A surface of β-strands and loops poses a mixed chemical problem: a binder must cover its nonpolar side chains while leaving its charges and backbone groups with partners or water. Here that surface belongs to a HigB family toxin from a type II toxin-antitoxin system in Bacteroidota. All structures and binding effects described here are computed, not measured.

Target sequence: MKVHLIKESTIDRFTLDHARSKSSFDEWLKKLKTAIWHSPADIRGSYPAADLLGNGSDRVIFDIGGNNYHMVCKYFFGPNRVHLSICWIGTHAEYTHLCRRGLQYPIYIY

The starting binder, a 67-residue minibinder: MSLLQRVIELAERIGSPDAEFFVEVLKYSFLEIDPAGRVSRAVLKRIARRLLKNEDEFREVERLINQ

This is the structural model for those sequences.
């Protein structure tokens, strides 16, 4: 199934504030456009470093620009598309803080 | 209006992050493909159970589906 990306504007806002991240996000987006996923495990086929959080959260963490940035997404495997929504983006330090509070599971940015 | 459209309207009124994601899924996976909004109550309920983690939100949507 092809991927339907939701809240892509979150990337645009982040890259405006973190210009060095732009090319890494462009590379991530280019790969996403050709991704075909049938289950959450296939996400790691496209992005081997991706972290599937489990616990029924339907959350995955992408590493962007190596270990510099992390992107928290929520997914749903629908009948004909995988829906992927961007929930949060931050630096590695911000992500470490987020995880110490357990917020990687419930967090959304709109 | 179809049941699908009524469920979408209710979820839009709830307006929580889970409800907004639910709306995007319903619009993109069902309403866009079939504008008549034909989808079974069982399928709608299953998706709502999966996506609406808040129990009060789920029960509100479930009540509409079960009418």
């Amino acid at each position: 199934m092809k991927v339907h990306l939701i809240k892509e504007s979150t990337i645009d806002r982040f890259t405006l504030d973190h210009a060095r991240s732009k090319s890494s996000f462009d590379e991530w987006l280019k790969k996403l456009k050709t991704a075909i996923w049938h289950s959450p495990a296939d996400i790691r086929g496209s992005y081997p470093a991706a972290d599937l959080l489990g616990n029924g959260s339907d959350r995955v963490i992408f590493d962007i620009g190596g270990n510099n940035y992390h992107m928290v997404c929520k997914y749903f495997f629908g009948p004909n598309r995988v829906h992927l929504s961007i929930c949060w983006i931050g630096t590695h330090a911000e992500y470490t803080h987020l995880c110490r509070r357990g917020l990687q599971y419930p967090i959304y940015i709109y | 209006m179809s049941l699908l459209q009524r469920v979408i309207e209710l979820a839009e009124r709830i307006g929580s992050p889970d409800a907004e994601f639910f709306v995007e899924v319903l619009k993109y996976s069902f309403l866009e493909i079939d504008p008549a909004g034909r989808v079974s109550r069982a399928v709608l309920k299953r998706i709502a159970r999966r996506l609406l983690k808040n129990e009060d939100e789920f029960r509100e949507v479930e009540r509409l589906i079960n009418q």

The binder meets the target mainly through helix 2, with support from helix 3. Each mutant is made from the working design, the best so far, and compared with it.

## Methionine at 17

Does the P17M mutant bind more tightly than the starting design? No, predicted binding is weaker. Near the start of helix 2, proline touches target Y108 and Y110, and its backbone hydrogen-bonds to Y110. Methionine keeps only Y108, suggesting that the compact ring suits this spot better than a flexible chain.

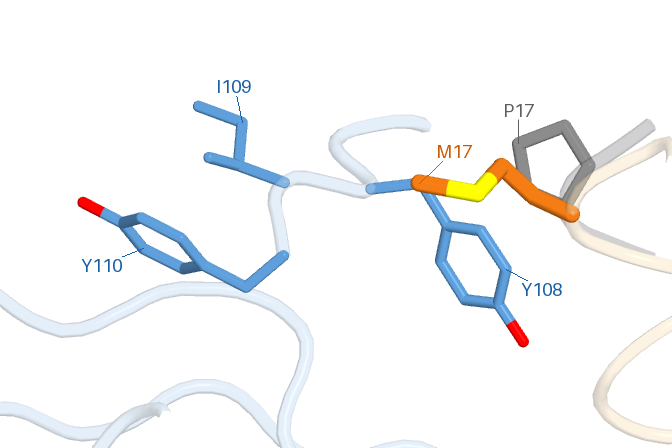
P17M beside target Y108 and Y110, with the old side chain gray, the new one orange and target residues blue. Each close-up shows one of several predicted models, with close polar atoms joined by dashes; the text counts only contacts that most of the models share.

## Glutamate at 29

Would dropping S29E mean missing a better binder? Yes, it is predicted to bind far better. In helix 2, serine touches target P79 and hydrogen-bonds to H83. Glutamate lies along G78, P79 and N80, hydrogen-bonding to N80, H83 and the backbone of N80 and R81. Its carboxylate probably satisfies several of the loop's donors at once. This mutant becomes the working design.

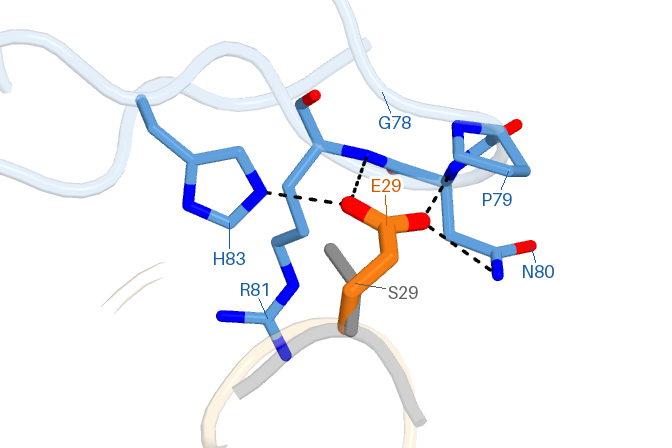
S29E with target G78, P79, N80, R81 and H83.

## Leucine at 24, proline at 25

Do E24L and V25P together undermine the working design? Yes, severely, in the prediction. Leucine keeps glutamate's contact with target I6, while proline keeps F76 but loses valine's contact with H83. A mid-helix proline also removes a backbone hydrogen bond, a plausible cause, though neither replacement is isolated.

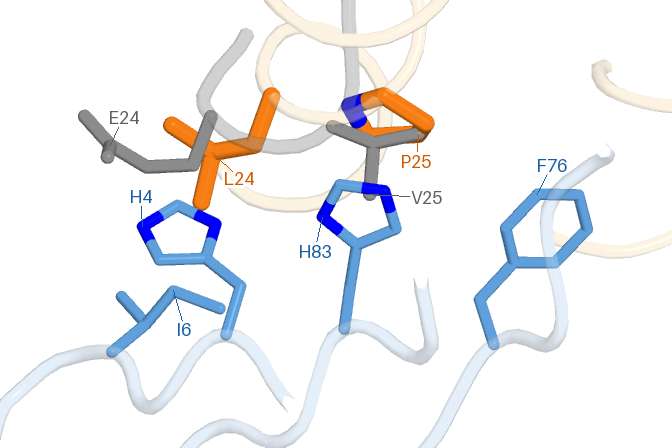
E24L and V25P with target I6, F76 and H83.

## Phenylalanine at 20, leucine at 21

Does the E20F and F21L mutant hold the target more tightly? No, modelled binding weakens. Position 20 trades a salt bridge with target K7 for contact with I6, K7 and Y110. Binder F21 spans target I6, K74, Y75, F76, H83 and S85, whereas leucine reaches only K74. The new ring apparently cannot make up for these losses.

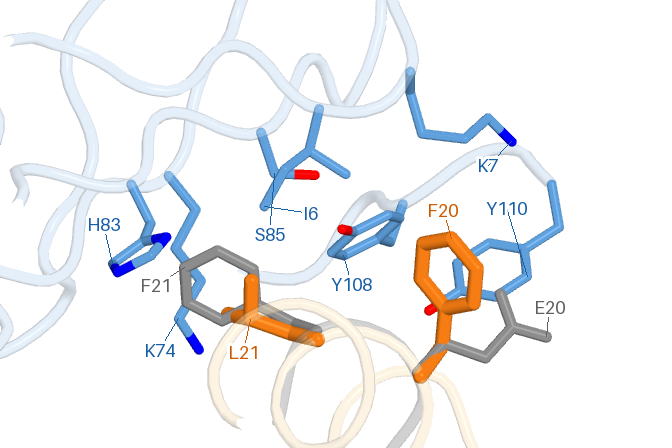
E20F and F21L with target I6, K7, K74, H83, S85 and Y110.

## Asparagine at 25

Would skipping V25N cost us a better binder? No, predicted binding falls sharply. Valine rests against target F76 and H83, but asparagine meets only H83. A polar amide is probably a poor cover for the nonpolar F76 ring.

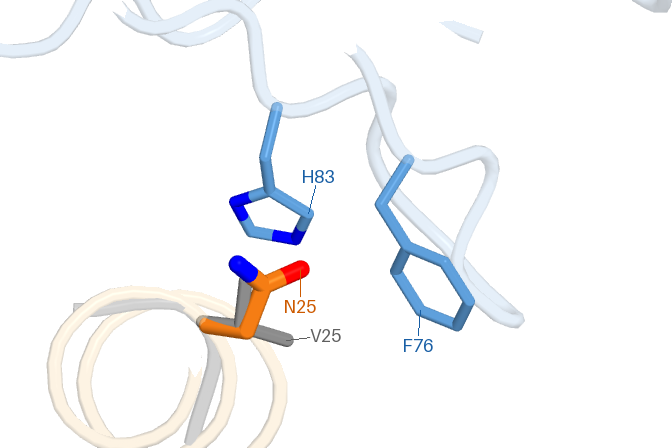
V25N with target F76 and H83.

## Tyrosine at 17, leucine at 28

Does pairing P17Y with Y28L undercut the working design? Yes, binding is computed to weaken. The new tyrosine keeps target Y108 and hydrogen-bonds to the I109 backbone. At 28, leucine adds R81 and H83 to the existing H4 contact. These gains do not explain the decline, and neither replacement can be singled out.

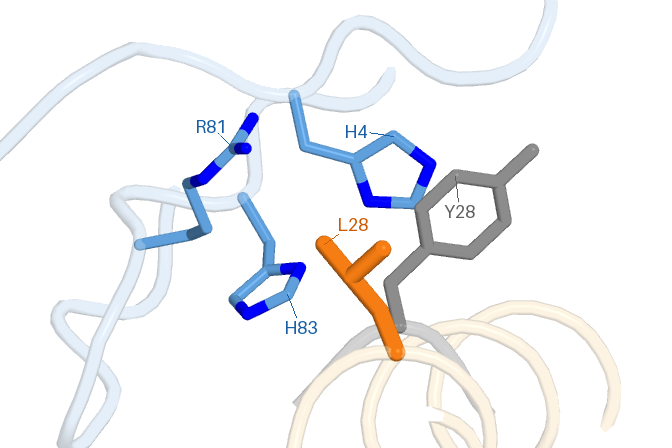
Y28L with target H4, R81 and H83.

## Tyrosine at 25

Is V25Y a tighter binder? No, it is predicted to be much weaker. Tyrosine keeps target F76 and H83 and adds G78, but in helix 3, binder I47 loses F76 and R50 loses its salt bridge with target D58. The large ring may be wedging that helix away.

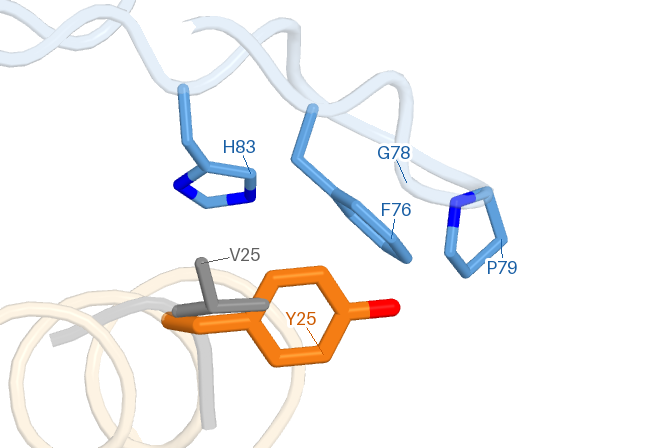
V25Y with target F76, G78, P79 and H83.

## Histidine at 24, phenylalanine at 29

Would leaving out the E24H and E29F pair mean overlooking an improvement? No, expected binding drops steeply. Histidine still touches target I6. Phenylalanine touches only P79 and forfeits all of glutamate's hydrogen bonds, the likelier cause, although the replacements come together.

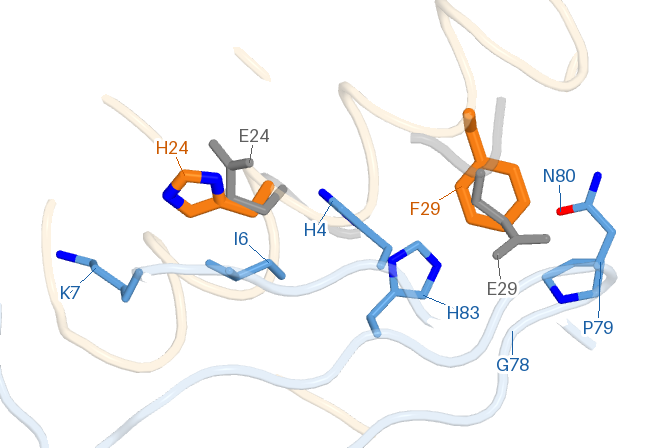
E24H and E29F with target I6, P79, N80 and H83.

## Isoleucine at 20

Does E20I erode what the working design does well? Yes, predicted binding declines. Glutamate's salt bridge with target K7 disappears, and isoleucine finds no lasting partner. It seems to surrender an interaction without supplying another.

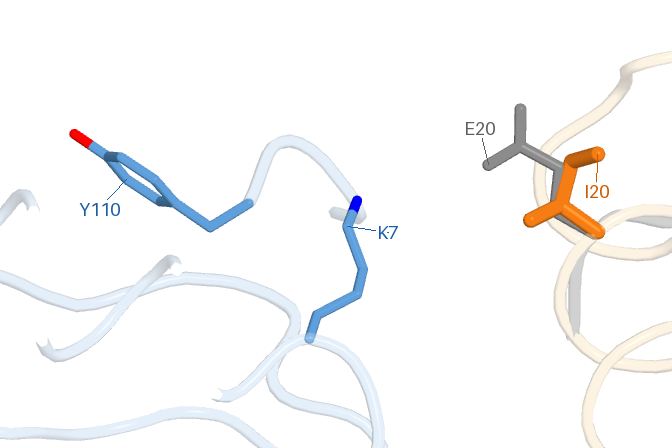
E20I with target K7 and Y110.

## Valine at 28

Does the Y28V mutant bind more tightly? Yes, according to the prediction. Tyrosine touches only target H4 in the working design. Valine reaches both H4 and H83, and binder E29 also comes to rest against H83. The smaller side chain may let helix 2 settle closer. Y28V joins S29E in the working design.

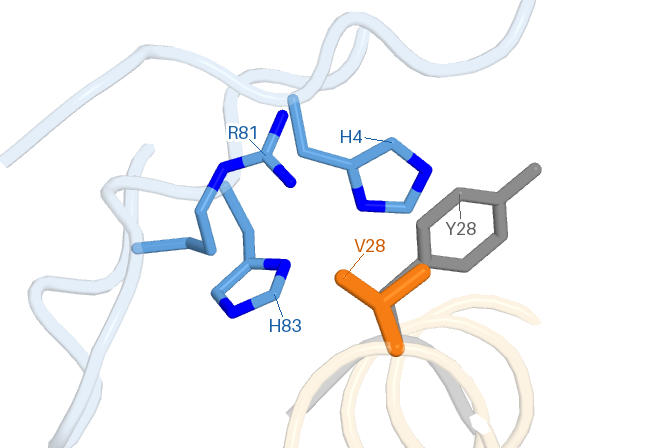
Y28V with target H4, R81 and H83.

## Tyrosine at 29

Would discarding E29Y mean losing a better binder? No, modelled binding is far weaker. Glutamate's hydrogen bonds to target N80, R81 and H83 vanish, leaving only contact with P79. As with phenylalanine, a bulky ring appears unable to stand in for a carboxylate here.

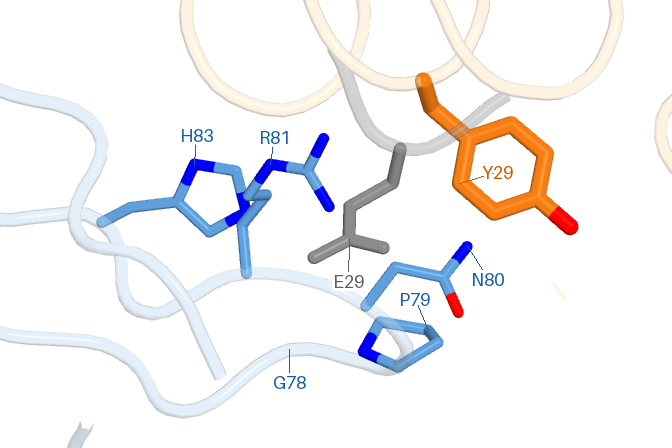
E29Y with target G78, P79, N80, R81 and H83.

## Lysine at 50

Does R50K undermine the working design? No, it keeps pace in predicted binding. From helix 3, lysine preserves arginine's salt bridge with target D58 and its contact with F76. Either long, positive side chain seems to serve, and the working design retains arginine.

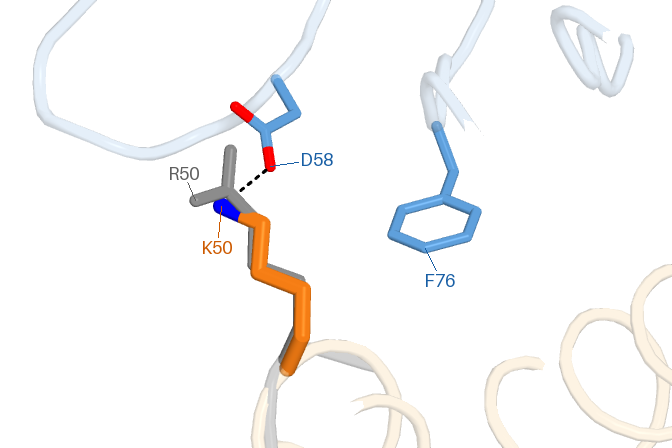
R50K with target D58 and F76.

## Methionine at 20, aspartate at 29

Do E20M and E29D together tighten binding? Yes, tighter binding is predicted. Methionine exchanges the salt bridge with target K7 for contact with Y110. Aspartate keeps glutamate's loop interactions, and its own backbone adds a hydrogen bond to N80. Binder F21 also gains target Y108, and binder F30 gains P79. The shorter acid may draw the loop closer, but the credit cannot be divided. Both replacements enter the working design.

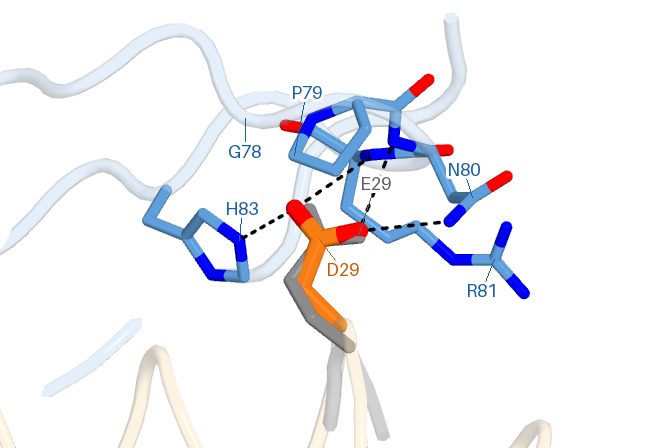
E29D with target G78, P79, N80, R81 and H83.

## Tryptophan at 17, leucine at 25

Would passing over P17W with V25L mean missing a stronger binder? No, computed binding declines. Tryptophan adds target K7 to Y108 and Y110, and leucine keeps F76 and H83. However, binder M20 loses Y110, F21 loses Y108 and D29 loses P79. Extra bulk at either position may unseat its neighbors.

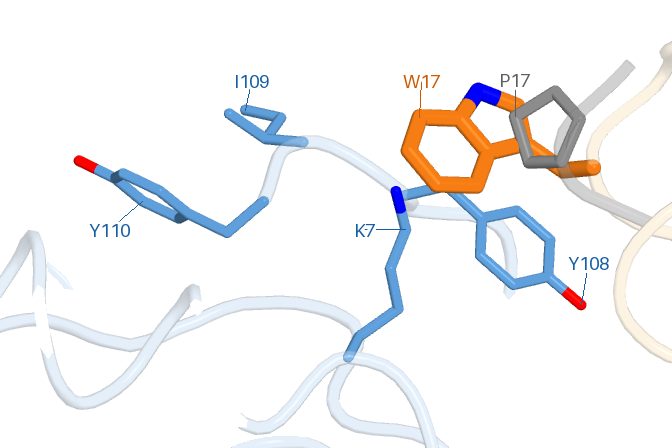
P17W with target K7, Y108 and Y110.

## Tryptophan at 51

Does L51W compromise the working design? Yes, predicted binding suffers greatly. Leucine in helix 3 touches target F76, whereas tryptophan meets S85 and the binder sits differently on the target. Binder P17 loses both target tyrosines, and D18 loses its salt bridge with K74. The indole is probably too large for the original arrangement.

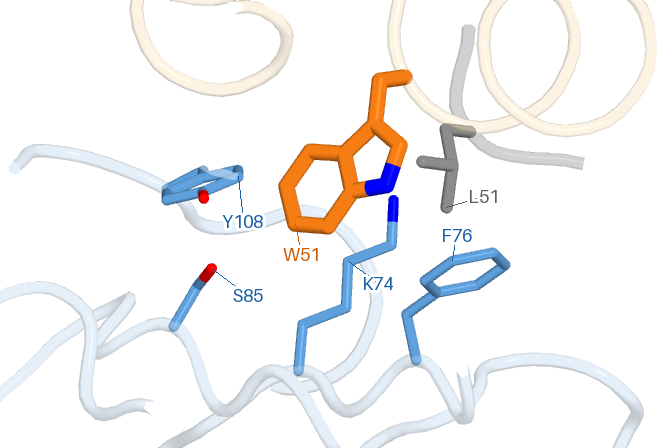
L51W with target K74, F76, S85 and Y108.

## Tyrosine at 24

Does E24Y strengthen the hold on the target? No, the model indicates weaker binding. Tyrosine touches target I6 just as glutamate does, while binder P17 and M20 both lose Y110. The ring gains no new partner and may disturb that end of the interface.

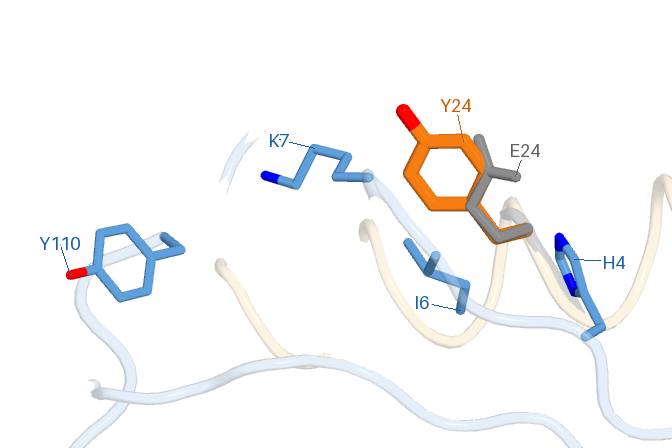
E24Y with target H4, I6, K7 and Y110.

## Isoleucine at 17, tyrosine at 24

Would setting aside P17I with E24Y mean missing a better binder? No, predicted binding is much weaker. Tyrosine again touches target I6, and isoleucine keeps Y108 but not Y110. Binder F21 also loses Y108, and D29 loses P79. The drop exceeds that of E24Y alone, suggesting a further cost from removing proline.

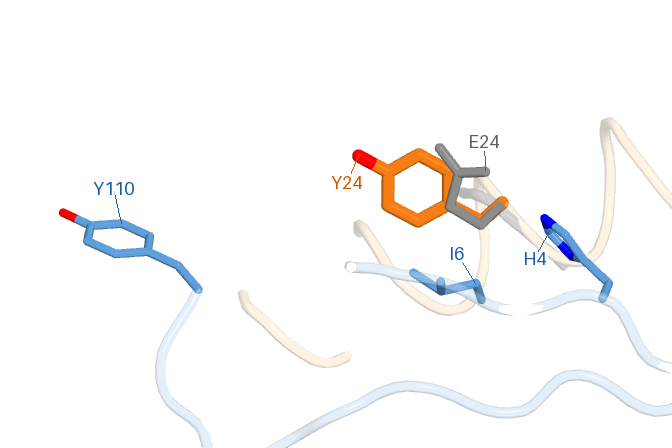
E24Y with target H4, I6 and Y110.

## What the target asks of a binder

The best design overall carries E20M, Y28V and S29D, and is predicted to bind far better than the start, through a confidently modelled interface.

Final sequence: MSLLQRVIELAERIGSPDAMFFVEVLKVDFLEIDPAGRVSRAVLKRIARRLLKNEDEFREVERLINQ

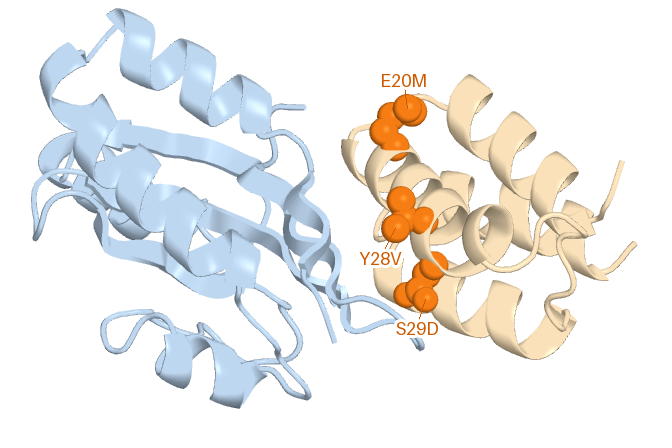
The final complex, with the target pale blue, the binder pale orange and side chains that differ from the start as orange spheres.

The predictions favor an acid at binder position 29, hydrogen-bonding to target N80, H83 and the loop backbone. They favor compact valines at 25, against F76 and H83, and at 28, against H4 and H83. Phenylalanine at 21 spreads across the target's strands, although its only replacement comes in a pair.

Proline remains the preferred residue at 17, beside target Y108 and Y110, and glutamate at 24, beside I6. Methionine at 20 has support only in combination with D29. In helix 3, the models favor leucine at 51 against F76, and accept arginine or lysine at 50 opposite D58.

The predictions argue against aromatic rings at 24, 25 and 29, tryptophan at 51, isoleucine at 20, and asparagine or, less certainly, proline at 25. Throughout, they favor side chains that fit without dislodging the contacts around them.